Fitting an antibody to the strands of a DUF2158 protein

The DUF2158 domain-containing protein from Pseudomonadota poses a problem of mixed chemistry. Its strands set nonpolar side chains among acidic and basic ones, so a binder must cover the greasy patches without leaving buried charges unpaired.

The target sequence: MDLKPGDIVMLKSGGQAMTVAEAGEDSAVCLWMGEEGDLFRETLPLAVLDSIAVEVDDEDDNDDLDEDEQTKVA

The starting antibody Fv: VH: EVQLVESGGGLVQPGGSLRLSCAASGFESEFYFIHWVRQAPGKGLEWLGEIFAGDGLTDYADSVKGRFTISADTSKNTAYLQMNSLRAEDTAVYYCAREGLDDDSFALDYWGQGTLVTVSS VL: DIQMTQSPSSLSASVGDRVTITCRASQDIISRLAWYQQKPGKAPKLLIYSADTLQSGVPSRFSGSGSGTDFTLTISSLQPEDFATYYCQQNKYSKNTFGQGTKVEIK

Predicted structure:
Amino acid sequence: MDLKPGDIVMLKSGGQAMTVAEAGEDSAVCLWMGEEGDLFRETLPLAVLDSIAVEVDDEDDNDDLDEDEQTKVA
Amino acid sequence: EVQLVESGGGLVQPGGSLRLSCAASGFESEFYFIHWVRQAPGKGLEWLGEIFAGDGLTDYADSVKGRFTISADTSKNTAYLQMNSLRAEDTAVYYCAREGLDDDSFALDYWGQGTLVTVSS
Amino acid sequence: DIQMTQSPSSLSASVGDRVTITCRASQDIISRLAWYQQKPGKAPKLLIYSADTLQSGVPSRFSGSGSGTDFTLTISSLQPEDFATYYCQQNKYSKNTFGQGTKVEIK
Repeated sequence: MDLKPGDIVMLKSGGQAMTVAEAGEDSAVCLWMGEEGDLFRETLPLAVLDSIAVEVDDEDDNDDLDEDEQTKVA
Repeated sequence: EVQLVESGGGLVQPGGSLRLSCAASGFESEFYFIHWVRQAPGKGLEWLGEIFAGDGLTDYADSVKGRFTISADTSKNTAYLQMNSLRAEDTAVYYCAREGLDDDSFALDYWGQGTLVTVSS
Repeated sequence: DIQMTQSPSSLSASVGDRVTITCRASQDIISRLAWYQQKPGKAPKLLIYSADTLQSGVPSRFSGSGSGTDFTLTISSLQPEDFATYYCQQNKYSKNTFGQGTKVEIK
């Protein structure tokens, strides 16, 4: 998994999305907002991270209802 | 070489507003946190807030939340501190500083020289 | 907010003395603790990060130790240029906070 600043990740166990601020060989500095709006950062091993949502999405012409919403954070 | 230069300090009346600038050079501020820290005359350092310039995420000390706003313009490599509803106790030297992310430091590795804000009638 | 308490608030010492300054956090900050030196009229300068790691260019007479809630900055042999005020800062939790400072004065 090659991460770059600005990439969006989450823990493999789930939880909120986090923004990568810096990526190293085995770890990344990840940013997130706490429930009270506090801004946190922590270095996390790449082994516990998954990247999430890489596409922005399309318009709708939609009649479809879609169950696959994806979130992109920039 | 990494440098930070604050500007915009001066004399202002109570209730007034002032915008400080933190011009960065020698690094891409988009990938770093920039912090604002002040020091009242004869007093210690007081952390005011921070911004991750690339995505505009901010946080503030409770003492200034609602009155001060931090922003950044990455095309100018500059962060700003907008100060509103100024009071005499806001008189201080205002510093900006960069947070190092390398080696998990999270410490303020480079500081500007400071700019003086005086709030007085 | 997490409170950072330094001891002592000030001290007087002679060149060559060993100086020890402590910093206590109100909550466990693991090792997310930095030390800064500030001389009159100047901006602070980073000395130590991650509790015990010396910033590049800082003389080896400076050292840091501790983890959890109790931290120490030591200057092994005080030099004339070390008379300054020293601050600790936690950076584990949001709303980074500084200790109140320790002024080291010449005796």

Each chain is numbered sequentially, not by an antibody scheme. All structures and binding effects here are plausible estimates from computation, and none has been measured. Each step is compared with the reference, the best design up to that point.

Step 1. Light Ser94Pro + Asn96Phe is predicted to stabilize the complex and becomes the reference. The starting antibody has no reliable placement on the target. Now, in CDR-L3, Pro94 rests against target Asp38, Leu39 and Phe40, and Phe96 against target Arg41. Proline stiffens a loop and an aromatic ring can lie along arginine, so either change may help.

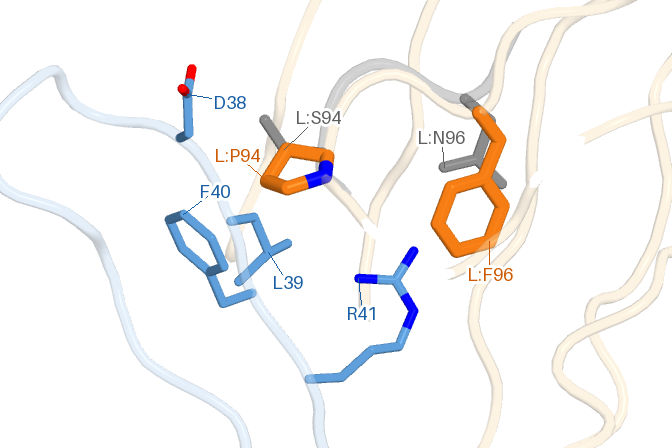
Light Ser94Pro + Asn96Phe beside target Asp38, Leu39, Phe40 and Arg41, with old side chains gray, new ones orange and target residues blue. These views use one predicted model apiece and draw its polar contacts as dashes; only those that persist from model to model count as bonds in the text.

Step 2. Heavy Asp59Gly + Asp102Gly is predicted to be harmless but no improvement, and is dropped. Asp59 touches target Leu39 and hydrogen-bonds to its backbone, but lies near the like-charged target Asp38. Glycine gives up the bond and the repulsion together, which may cancel. Position 102 only grazes target Glu22 either way.

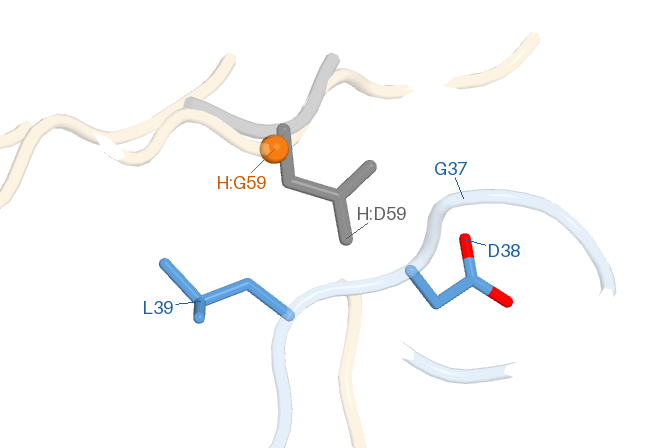
Heavy Asp59Gly with target Gly37, Asp38 and Leu39.

Step 3. Heavy Glu50Met + light Phe96Met ranks lower, and the antibody's placement becomes uncertain. In the reference, Glu50 touches target Leu39 and forms a salt bridge with target Arg41, which Phe96 also contacts. Methionine supplies neither charge nor ring, so the arginine plausibly suffers on both sides.

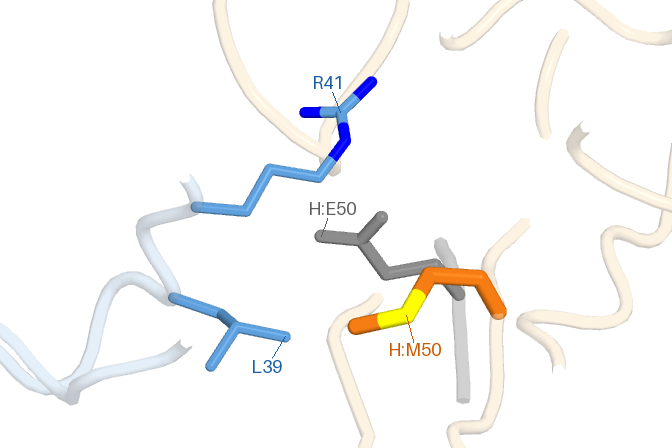
Heavy Glu50Met with target Leu39 and Arg41.

Step 4. Heavy Phe52Leu + light Phe96Gly is predicted to destabilize the complex. Phe52, in CDR-H2, covers target Ala21 and Leu31, while Phe96 lies against target Arg41. With both rings removed, no dependable binding mode remains, though their shares cannot be separated.

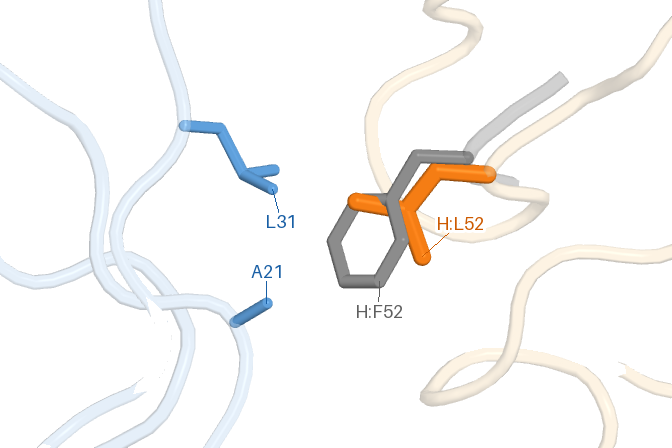
Heavy Phe52Leu with target Ala21 and Leu31.

Step 5. Heavy Gly54Asp leaves the ranking about level and is not kept. Glycine makes no lasting contact, and aspartate only brushes target Gly6. Neighboring heavy Asp55 comes against target Thr19, to no evident benefit.

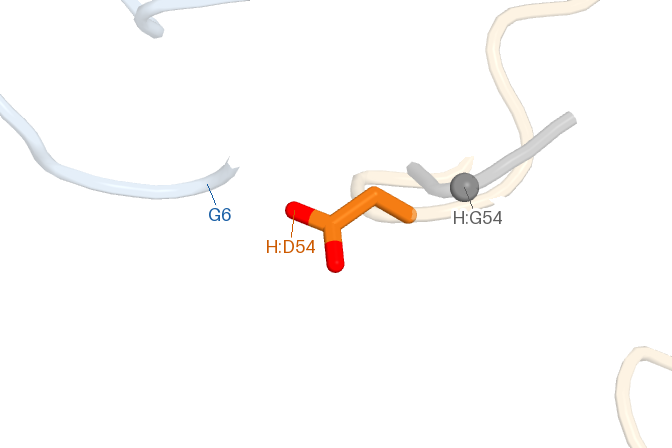
Heavy Gly54Asp with target Gly6.

Step 6. Heavy Phe52Tyr + Phe106Val is predicted to be very harmful, and the pose is no longer reliable. Phe106, in CDR-H3, spans target Val29 and Arg41, a reach valine may lack. Tyrosine brings a hydroxyl to the nonpolar patch of target Ala21 and Leu31, where burying it could be costly.

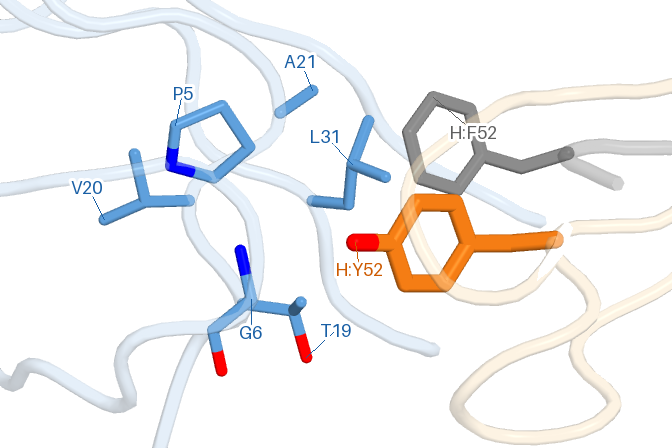
Heavy Phe52Tyr with target Pro5, Gly6, Thr19, Val20, Ala21 and Leu31.

Step 7. Heavy Phe33Leu ranks higher and is carried forward. In CDR-H1, phenylalanine touches target Leu31, Leu39 and Arg41, whereas leucine keeps only Leu31. However, heavy Phe52 now reaches target Thr19, and heavy Leu101 reaches target Ala21. The smaller side chain seems to let its neighbors settle, which shows why a residue cannot be judged by its own contacts alone.

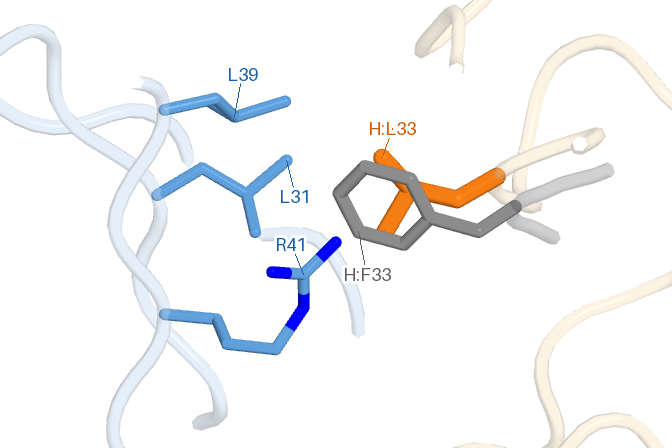
Heavy Phe33Leu with target Leu31, Leu39 and Arg41.

Step 8. Light Pro94Asp + Lys95Pro is predicted to destabilize the complex greatly. Asp94 gains a salt bridge to target Arg41, but proline's fit against target Asp38, Leu39 and Phe40 goes, as does the bridge from Lys95 to Asp38. The new ion pair is apparently poor compensation, and moving the proline may also reshape the loop.

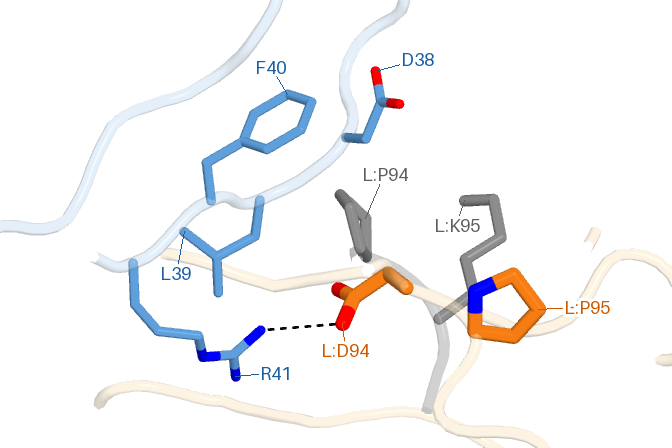
Light Pro94Asp + Lys95Pro with target Asp38, Leu39, Phe40 and Arg41.

Step 9. Heavy Gly54Asp + Asp55Lys is predicted to be helpful, giving a new reference. Asp55 hydrogen-bonds to target Thr19, whereas the longer lysine lies along Thr19 and target Gly6 and bonds to the Gly6 backbone. Heavy Phe31 also gains Gly6, while heavy Glu99 loses its packing against target Arg41. Asp54 makes no persistent contact and had little effect in step 5, so lysine is the likelier contributor, though it is not tested alone.

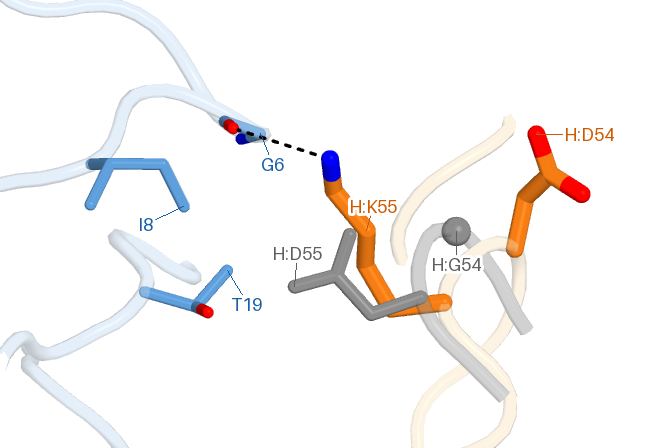
Heavy Gly54Asp + Asp55Lys with target Gly6, Ile8 and Thr19.

Step 10. Heavy Phe52Tyr + Phe106Leu ranks far lower and leaves the placement in doubt. The reference rings cover target Thr19, Ala21 and Leu31, and target Val29 and Arg41, respectively. Leucine is larger than the valine of step 6 but brings no rescue. Since both steps include Tyr52, neither isolates position 106.

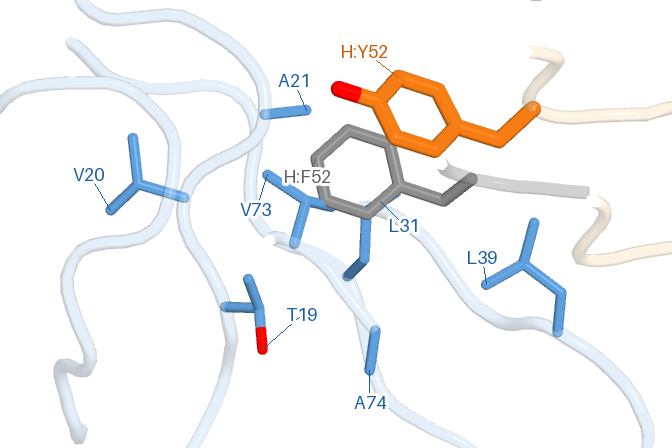
Heavy Phe52Tyr with target Thr19, Val20, Ala21, Leu31, Leu39, Val73 and Ala74.

Step 11. Heavy Lys55Tyr + Asp104Ser is predicted to be harmful. Tyrosine touches target Pro5 and Gly6 but lacks the backbone hydrogen bond, and serine drops aspartate's bond to target Thr43. Heavy Phe31 also leaves Pro5 and Gly6. New contacts, from heavy Tyr32 to Pro5 and heavy Phe106 to target Glu42, apparently cannot repay these losses.

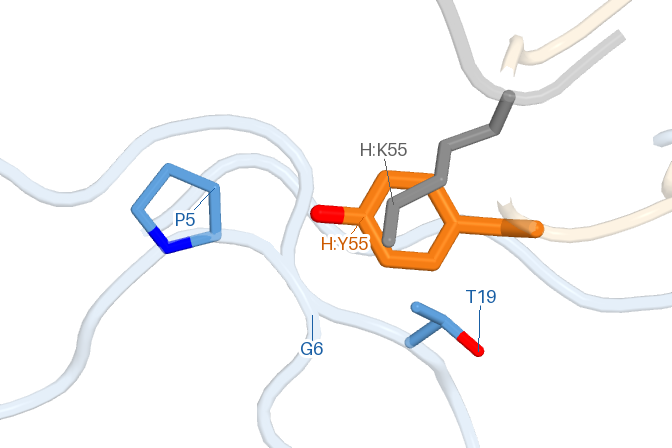
Heavy Lys55Tyr with target Pro5, Gly6 and Thr19.

Step 12. Heavy Glu50Ser + Phe52Leu ranks well below the reference. Short, neutral serine loses target Leu39 and the salt bridge to target Arg41, while leucine holds target Leu31 but not Thr19 or Ala21. Heavy Glu99 and Phe106 gain contacts, but these seem not to replace the charge pairing and the broad ring.

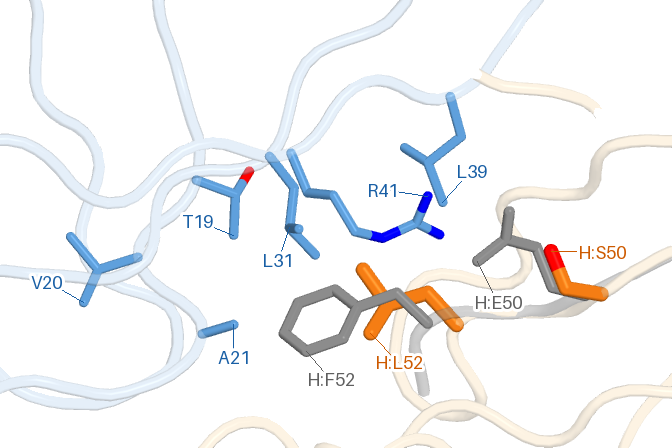
Heavy Glu50Ser + Phe52Leu with target Thr19, Val20, Ala21, Leu31, Leu39 and Arg41.

Step 13. Heavy Leu101Tyr + light Pro94Ser is predicted to destabilize the complex severely. Tyrosine meets the same target Ala21, Glu22 and Val29 as leucine. Serine keeps target Asp38 and Phe40 but loses Leu39. That loss and a looser loop may contribute, although the contacts hardly explain so large a drop.

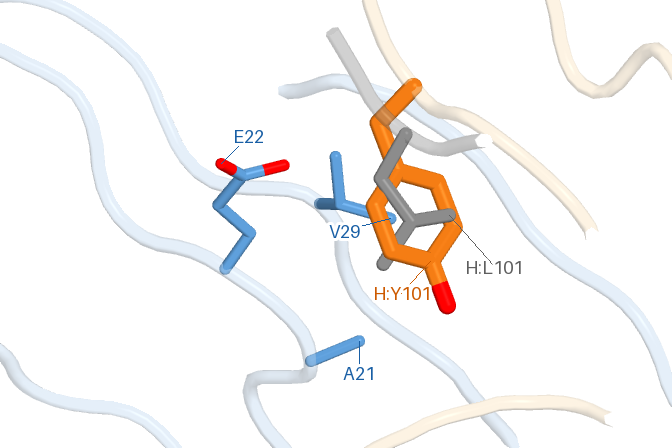
Heavy Leu101Tyr with target Ala21, Glu22 and Val29.

Step 14. Heavy Asp104Glu + light Phe96Gly ranks lower. Glutamate retains the charge but loses the hydrogen bond to target Thr43, suggesting that length matters here. Glycine abandons target Arg41, and the salt bridge from light Lys92 to target Glu42 also disappears.

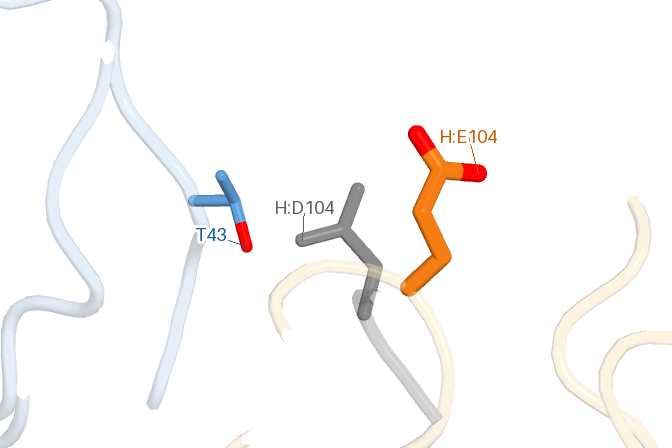
Heavy Asp104Glu with target Thr43.

Step 15. With heavy Leu101Tyr + light Arg32Pro, the predicted effect is harmful. Tyrosine again reaches no new partner, while proline removes the CDR-L1 salt bridge to target Glu42. The lost bridge is the visible cost, but tyrosine may share the blame.

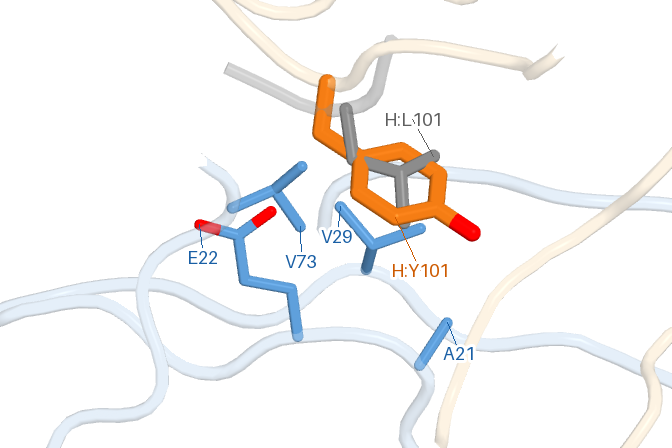
Heavy Leu101Tyr with target Ala21, Glu22, Val29 and Val73.

Step 16. Heavy Ser29Phe is predicted to stabilize the complex and is adopted. Neither side chain at this CDR-H1 position holds a contact with the target. Elsewhere, heavy Lys55 gains target Ile8 and heavy Leu101 loses target Val29. An indirect effect on loop shape is possible, but the contacts leave the gain unexplained.

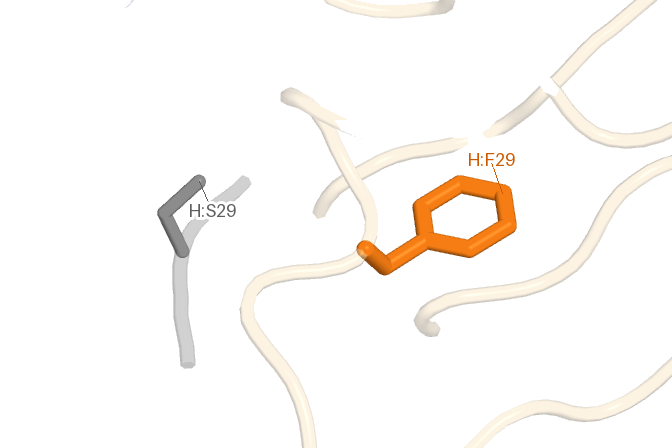
Heavy Ser29Phe, with the old binder laid onto the new pose and no target residue near enough to draw.

Step 17. Light Thr53Lys makes little difference to the ranking, so the reference stands. In CDR-L2, neither threonine nor lysine engages the target, and the added charge finds no partner there.

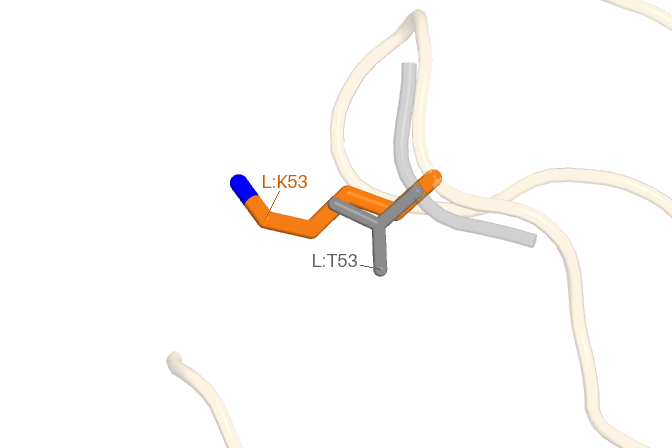
Light Thr53Lys, with no target residue near enough to draw.

The best design is that of step 16, which ranks far above the start and has a confidently predicted interface. It carries heavy Ser29Phe + Phe33Leu + Gly54Asp + Asp55Lys and light Ser94Pro + Asn96Phe.

Its sequences: VH: EVQLVESGGGLVQPGGSLRLSCAASGFEFEFYLIHWVRQAPGKGLEWLGEIFADKGLTDYADSVKGRFTISADTSKNTAYLQMNSLRAEDTAVYYCAREGLDDDSFALDYWGQGTLVTVSS VL: DIQMTQSPSSLSASVGDRVTITCRASQDIISRLAWYQQKPGKAPKLLIYSADTLQSGVPSRFSGSGSGTDFTLTISSLQPEDFATYYCQQNKYPKFTFGQGTKVEIK

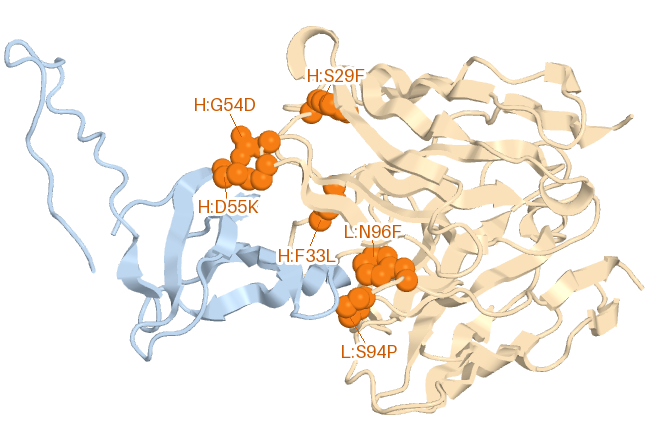
The final complex, with the target pale blue, the binder pale orange and side chains that differ from the start as orange spheres.

The predictions favor nonpolar cover for the target's strands: phenylalanine at heavy 52 over Thr19, Ala21 and Leu31, leucine at heavy 33, 57 and 101, and proline at light 94 against Asp38 to Phe40. Target Arg41 is best served by acids and rings together, namely heavy Glu50, Glu99 and Phe106 and light Phe96. Around this core, the favored design pairs target Asp38 with light Lys95, and target Glu42 with light Arg32 and Lys92. It bonds to the target Gly6 backbone through a long lysine at heavy 55, and to target Thr43 through a short aspartate at heavy 104.

The predictions discourage replacing these rings, shifting the proline, breaking the salt bridges, or putting tyrosine at heavy 52, 55 or 101, though that evidence comes from paired changes. The clearest single lesson at the interface is heavy 33, where leucine is favored over the bulkier phenylalanine even though it touches less of the target.